Student: What surface does this minibinder cover on its target, the cysteine desulfuration protein SufE from Hyphomicrobiales?

Target: MPGPNGDHDRTEAMSTIPEYLDALKARFPSGGDWGEKLAAVLAMEAELPMMPMEEKTPDTRFHGCQSQIWLVVGRDPETGRFVMKVDSDARIMRGLLAIAHGYYHDRMPEEIAAHPPILLRDAGLLDALAPSRANGFYRLLLHIHGLGSEMAARAKDQVA

Starting binder: DDELQRRILDSMIEIYRLLKAMIRKNPSPVSERLLRAIRDFFREYANFSEREWRRNRRRAEREYRRYSRRLRRLLRRLRR

Structure prediction before any mutation:
Amino acid sequence: MPGPNGDHDRTEAMSTIPEYLDALKARFPSGGDWGEKLAAVLAMEAELPMMPMEEKTPDTRFHGCQSQIWLVVGRDPETGRFVMKVDSDARIMRGLLAIAHGYYHDRMPEEIAAHPPILLRDAGLLDALAPSRANGFYRLLLHIHGLGSEMAARAKDQVA
Amino acid sequence: DDELQRRILDSMIEIYRLLKAMIRKNPSPVSERLLRAIRDFFREYANFSEREWRRNRRRAEREYRRYSRRLRRLLRRLRR
Repeated sequence: MPGPNGDHDRTEAMSTIPEYLDALKARFPSGGDWGEKLAAVLAMEAELPMMPMEEKTPDTRFHGCQSQIWLVVGRDPETGRFVMKVDSDARIMRGLLAIAHGYYHDRMPEEIAAHPPILLRDAGLLDALAPSRANGFYRLLLHIHGLGSEMAARAKDQVA
Repeated sequence: DDELQRRILDSMIEIYRLLKAMIRKNPSPVSERLLRAIRDFFREYANFSEREWRRNRRRAEREYRRYSRRLRRLLRRLRR
């Protein structure tokens, strides 16, 4: 029996990272209008799950971006999937974080490891943003990819 | 303050879209300058933290009102 949101059961309907990336490219076509790209990123904020305020602490701060960003990562003990919570005090960054969340959250660490964060360079969605904002987001993506890759390496060692 | 930030940004997106549609039909240096000013507004204000918004909220509101009035004047001229 599917849960209350059964049409979105992650086991049955979950997109792969390449499928998610294809959907993003359709929303952010190369050479597209800068204002529409900005509006689309701002609208993505609605897709970012809420991060509890009590988890926004100095220990969960991600450093390397001008905006305040908090990141909590873990591994679902039953499924082995990478899980993440992320938030920011800047609306445009929350939109970008929703993209990062859709790209990496609830993925097997092996899938994450196989998909480095080419999203920032290839999608063109950040052309309307200041370079410091774009660089900070890319640094965050590199960090998340590294965490997922490390989890994949540990899981391989434990099975062997 | 979060509500004010969201409302101003959403309203500026609406102004941007209306102005873009107007320029497509009736391009002019005046309307194109306004479009560039709105882009500069977004580049600055969309990146603000909550603290930066609190510090600058009156300025952001005045700029929004100014751009809204300029757009309304442009639209009225086209009806003539």

Tutor: A mostly helical patch of the target, where W34, G35, L38 and A39 form a nonpolar stretch beside acidic D33 and E36. The site extends to D89, R91 and R133. All structures and binding outcomes here are predictions, not measurements. Each mutant is compared with the baseline, the best design so far.

Student: How does the binder fare with K20Y+R39M?

Tutor: It ranks far lower. K20, in binder helix 1, forms salt bridges with the target's D33 and E36, while R39, in helix 2, lies against W34. The mutant has no reliable placement. Losing the charge pairing may matter, but the two substitutions can't be separated.

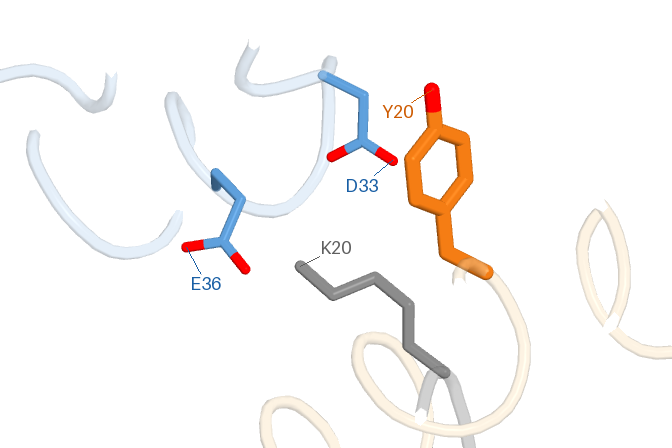
K20Y near the target's D33 and E36, with the old side chain gray, the new one orange and target residues blue. In every panel, a dashed line is a polar contact in that particular model; the description keeps to bonds found in a majority of the models.

Student: And Y16F, in helix 1?

Tutor: Far lower, with no dependable pose. The binder's Y16 rests on the target's D33, W34 and G35 and hydrogen-bonds to D33. Phenylalanine keeps the ring and lacks only the hydroxyl, which suggests that this hydrogen bond anchors the helix.

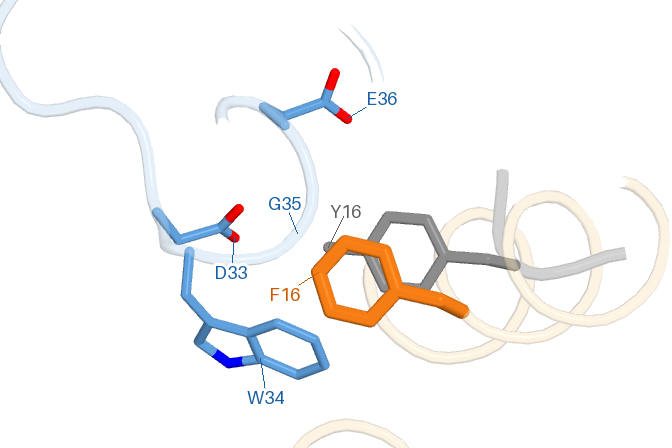
Y16F beside the target's D33, W34, G35 and E36.

Student: What about D10G+K20P?

Tutor: That mutant ranks far lower, and its position is uncertain. It gives up the binder's salt bridges from D10 to the target's R91 and from K20 to D33 and E36. Glycine and proline also tend to destabilize helices, so helix 1 itself may suffer.

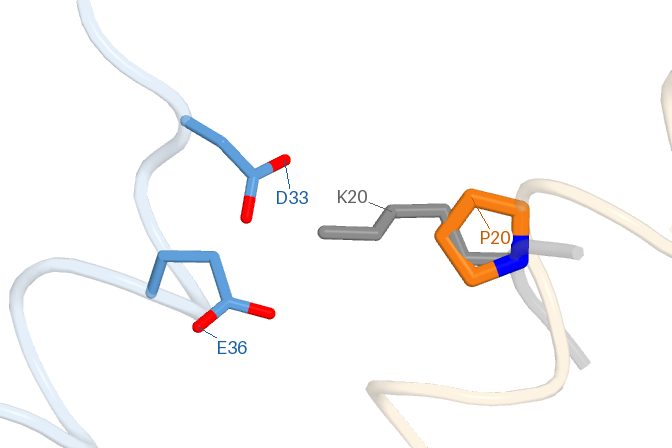
K20P, laid onto the earlier design's pose, near the target's D33 and E36.

Student: Where does L9D+A46W land?

Tutor: Lower than the baseline. The binder's L9, in helix 1, only grazes the target's R91, and A46, in helix 2, brushes L38 and I92. No clear pose emerges afterward. Tryptophan may be too bulky, or aspartate may disturb the binder's own packing.

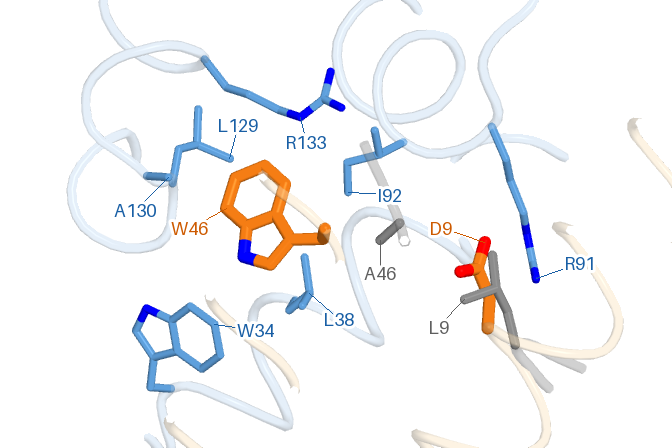
A46W and L9D among target residues including L38, R91 and I92.

Student: What happens with I13F+K20R?

Tutor: It ranks higher and becomes the baseline. In helix 1, I13 touches the target's A39, whereas F13 spreads across L38, A39 and L42. R20 keeps the salt bridge to D33 but not to E36, and the binder's D10 loses its bridge to R91. Broader nonpolar contact could explain the gain, though neither substitution is isolated.

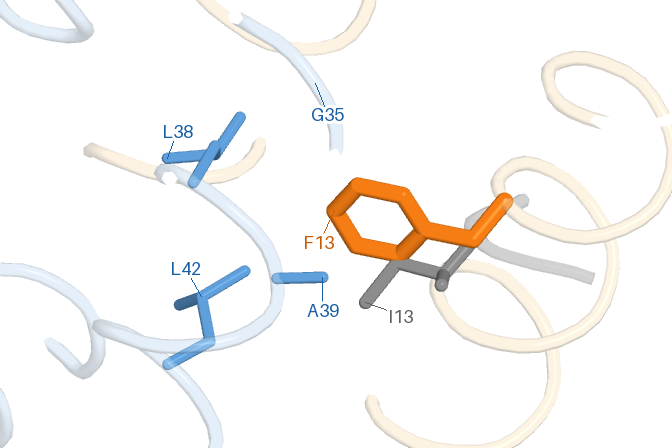
I13F against the target's G35, L38, A39 and L42.

Student: And F42L, in binder helix 2?

Tutor: This ranks higher and is carried forward. Phenylalanine touches the target's W34 and L38, and leucine keeps only W34. The contacts don't explain the gain; perhaps the smaller side chain fits more easily alongside F13.

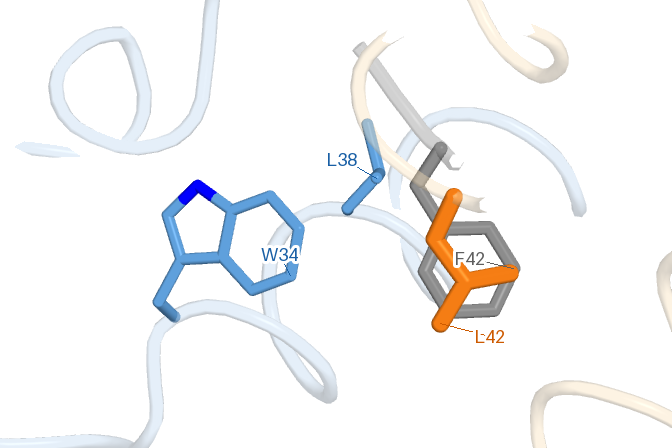
F42L next to the target's W34 and L38.

Student: How about R6Q+F13R?

Tutor: The ranking falls far lower. R6, in binder helix 1, pairs with the target's E45 and leans on R91, despite the like charges of R91 and R94. F13 covers G35, L38, A39 and L42. The mutant can't be placed reliably, plausibly because it removes a salt bridge and puts a charge on a nonpolar patch.

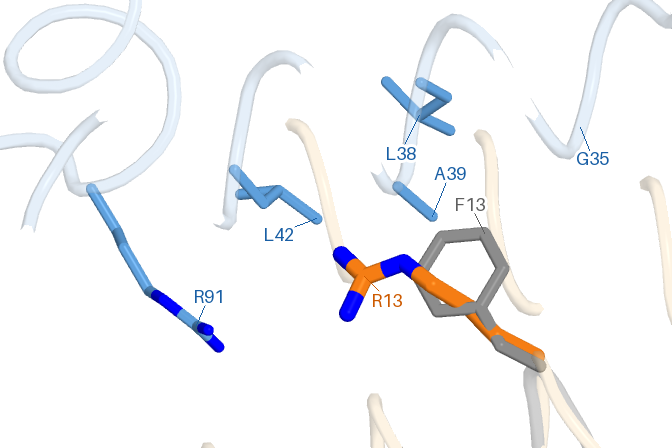
F13R, laid onto the earlier design's pose, by the target's G35, L38, A39 and L42.

Student: What does R20K+A46I do?

Tutor: It ranks far lower. The binder's K20 bridges to the target's D33 just as R20 does. I46 extends alanine's contact with L38 to the target's L42 and I92, and the bridge from D10 to R91 returns. These contacts don't account for the drop, although a branched side chain at 46 might crowd the interface.

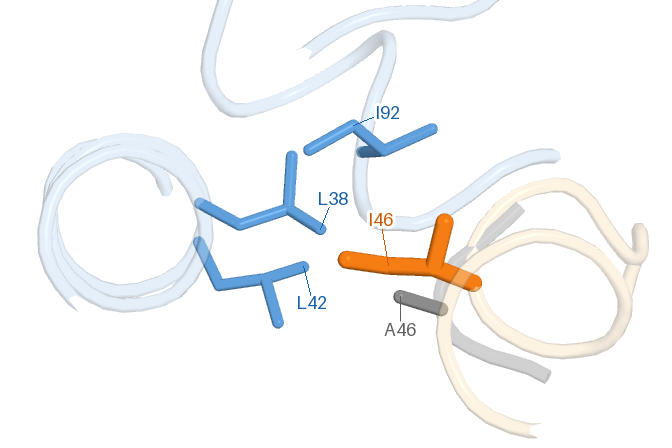
A46I facing the target's L38, L42 and I92.

Student: And R58P, in helix 3?

Tutor: It ranks about level, so the baseline stays. Neither arginine nor proline holds a steady contact with the target there, which may be why even a helix breaker makes little difference.

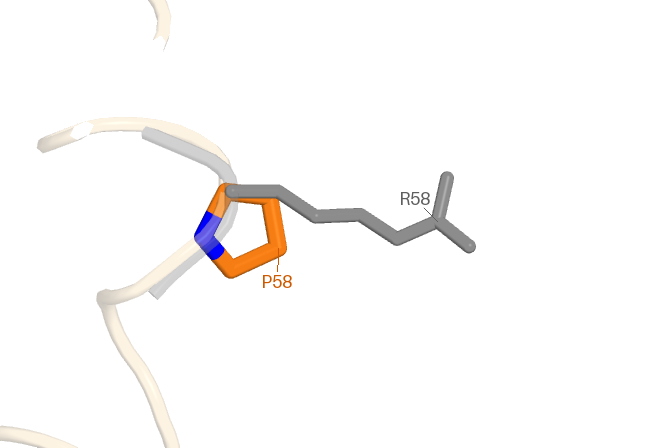
R58P, with no target residue close enough to be drawn.

Student: What comes of F13Y+A46S?

Tutor: A far lower rank. The binder's Y13 keeps the target's G35 and A39 but loses L38 and L42. S46 trades L38 for I92, making a backbone hydrogen bond there. Elsewhere, R17 loses its salt bridge to the target's E36 and N47 a hydrogen bond to R133, while the binder's D10, L42 and N47 gain contacts with R91, L38 and L129, respectively. Added hydroxyls may suit this nonpolar area poorly and shift the binder.

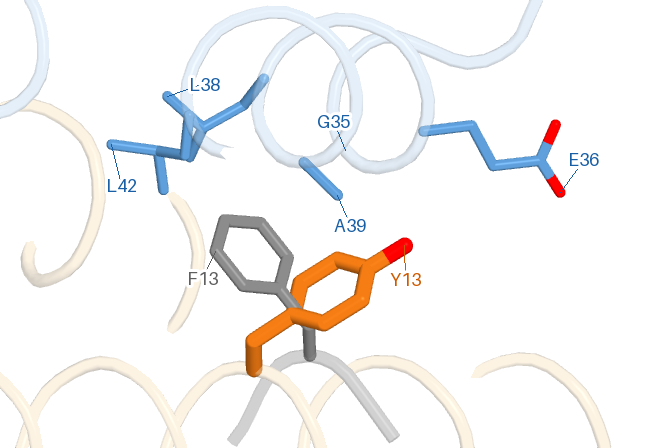
F13Y by the target's G35, E36, L38, A39 and L42.

Student: How does R39W+N47H compare?

Tutor: It ranks lower. In binder helix 2, W39 lies against the target's W34 as arginine does. H47 keeps the backbone hydrogen bond to R133 and adds contact with I92 and A130, but loses asparagine's other hydrogen bond to R133. That loss might contribute, though W39 could also be responsible.

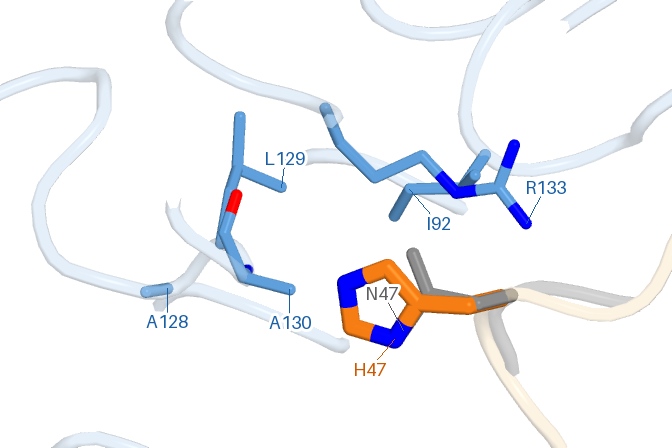
N47H near the target's I92, A130 and R133.

Student: And R20E+S49D?

Tutor: This mutant ranks far lower and has no trustworthy pose. The binder's R20 pairs with the target's D33, and S49, in the loop after helix 2, sits against D89. Each substitution would set an acid opposite an acid, so repulsion is a likely cause.

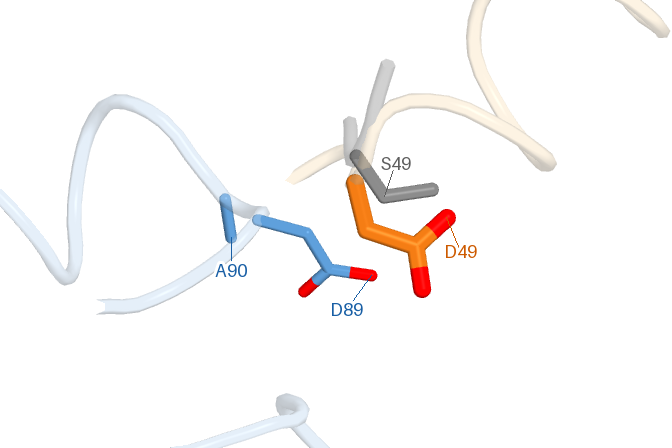
S49D beside the target's D89 and A90.

Student: What about R17S+L42Q?

Tutor: Far lower, with the placement in doubt. R17, in binder helix 1, lies along the target's E36 and forms a salt bridge that serine cannot make. Glutamine puts a polar group where the binder's L42 meets W34. Either could weaken predicted binding.

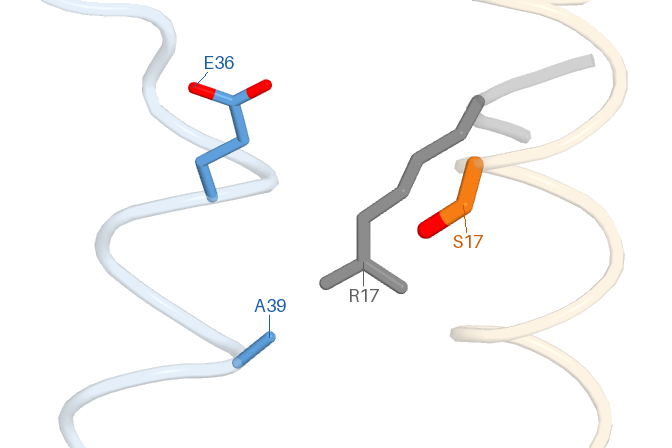
R17S near the target's E36 and A39.

Student: Where does F13K+L42F end up?

Tutor: It ranks far lower, without a settled pose. Lysine replaces the ring covering the target's G35, L38, A39 and L42, and phenylalanine returns opposite W34. Earlier baselines dock with F42, so the charge at binder position 13 is the stronger suspect.

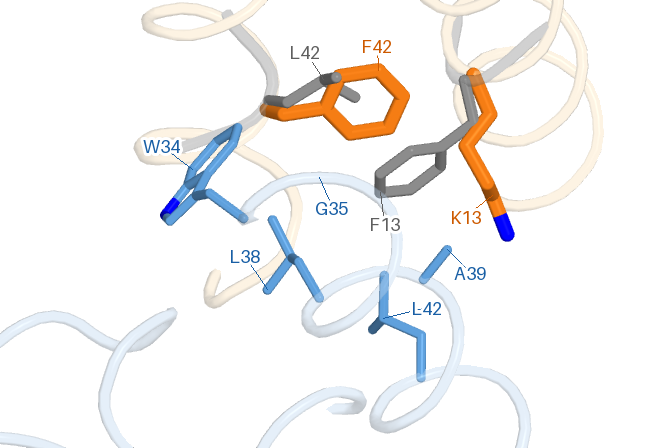
F13K and L42F, laid onto the earlier design's pose, by the target's W34, G35, L38, A39 and L42.

Student: And R20I alone?

Tutor: Isoleucine ranks lower. It hardly reaches the target's D33, where arginine makes both close contact and a salt bridge. This single substitution supports the idea that binder position 20 needs a long, positive side chain.

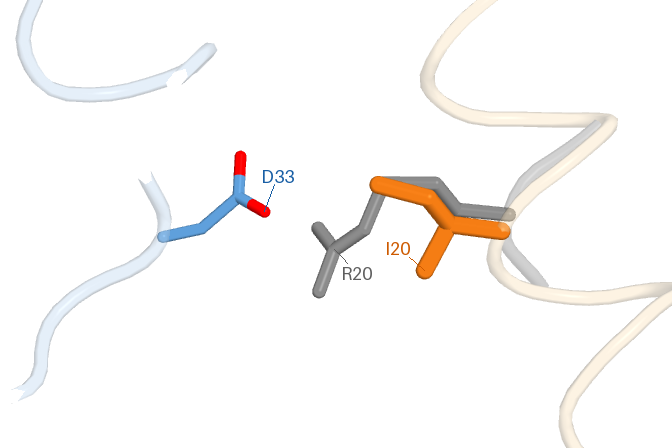
R20I opposite the target's D33.

Student: What is the effect of R6E?

Tutor: The design ranks lower. Glutamate might seem suited to the target's R91 and R94, but it only skims R91 and forfeits the salt bridge to E45. The binder's R17 and S49 also lose close contact with E36 and D89. Pairing with E45 apparently outweighs the nearby like charges.

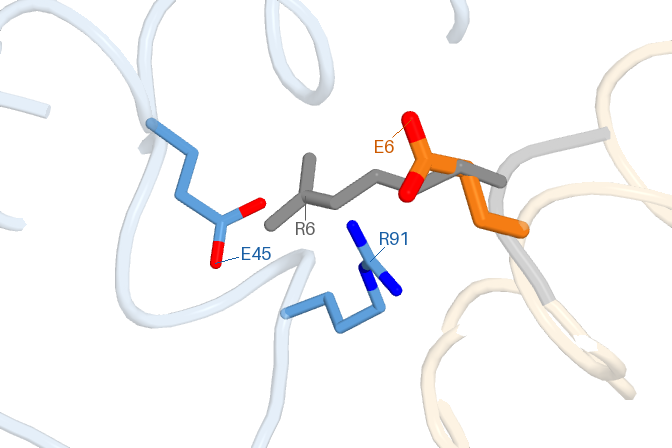
R6E near the target's E45 and R91.

Student: How does F48L+E50D do?

Tutor: It ranks higher, making it the baseline. In the binder's loop, L48 brushes the target's A90 and R91 as lightly as phenylalanine does. In helix 3, D50 keeps glutamate's backbone hydrogen bond to D89 and salt bridge to R94. The unchanged contacts don't explain the gain. Aspartate often stabilizes the start of a helix, but neither substitution can be credited alone.

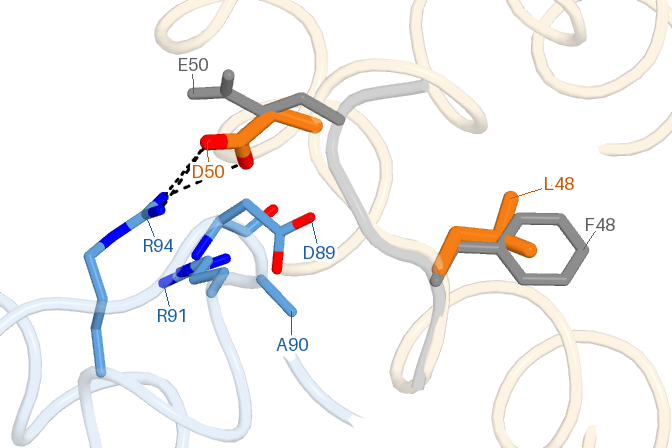
E50D and F48L by the target's D89, A90, R91 and R94.

Student: And E3D, in helix 1?

Tutor: The ranking is essentially unchanged, and E3 stays. Neither acid makes lasting contact with the target.

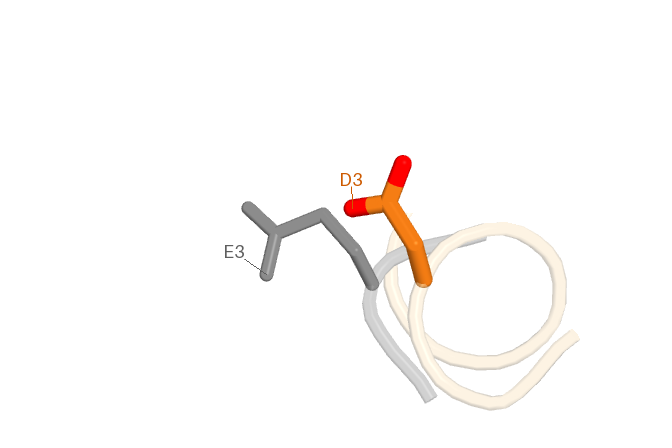
E3D, with no target residue near enough to be shown.

Student: Which design is best overall?

Tutor: The one carrying I13F+K20R+F42L+F48L+E50D. It ranks far higher than the start, and its interface is predicted with confidence.

Final binder: DDELQRRILDSMFEIYRLLRAMIRKNPSPVSERLLRAIRDFLREYANLSDREWRRNRRRAEREYRRYSRRLRRLLRRLRR

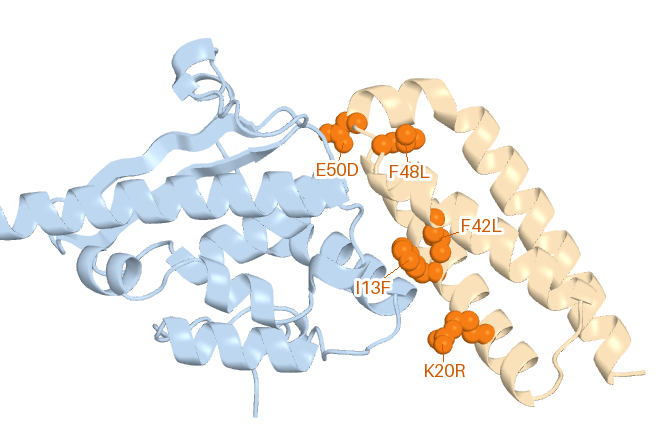
The whole final complex, with the target pale blue, the binder pale orange and side chains that differ from the start as orange spheres.

Student: So what does this target want from a binder?

Tutor: The predictions favor a nonpolar center surrounded by matched polar groups. At the center, they favor binder F13 over the target's G35, L38, A39 and L42, leucine at binder position 42 against W34, and a small alanine at 46 against L38. Around these, they favor Y16 hydrogen-bonding to the target's D33, with binder arginines at 6, 17 and 20 pairing with E45, E36 and D33. The binder's N47 holds the target's R133, S49 rests on D89, and D50 engages D89 and R94.

Single substitutions give the clearest support for R6, Y16, R20 and L42; the rest relies on paired substitutions and modelled contacts. The predictions argue against removing the hydroxyl at 16, charged or polar groups at 13, enlarging 46, and acids facing the target's acids. Extra contacts alone don't ensure stronger predicted binding.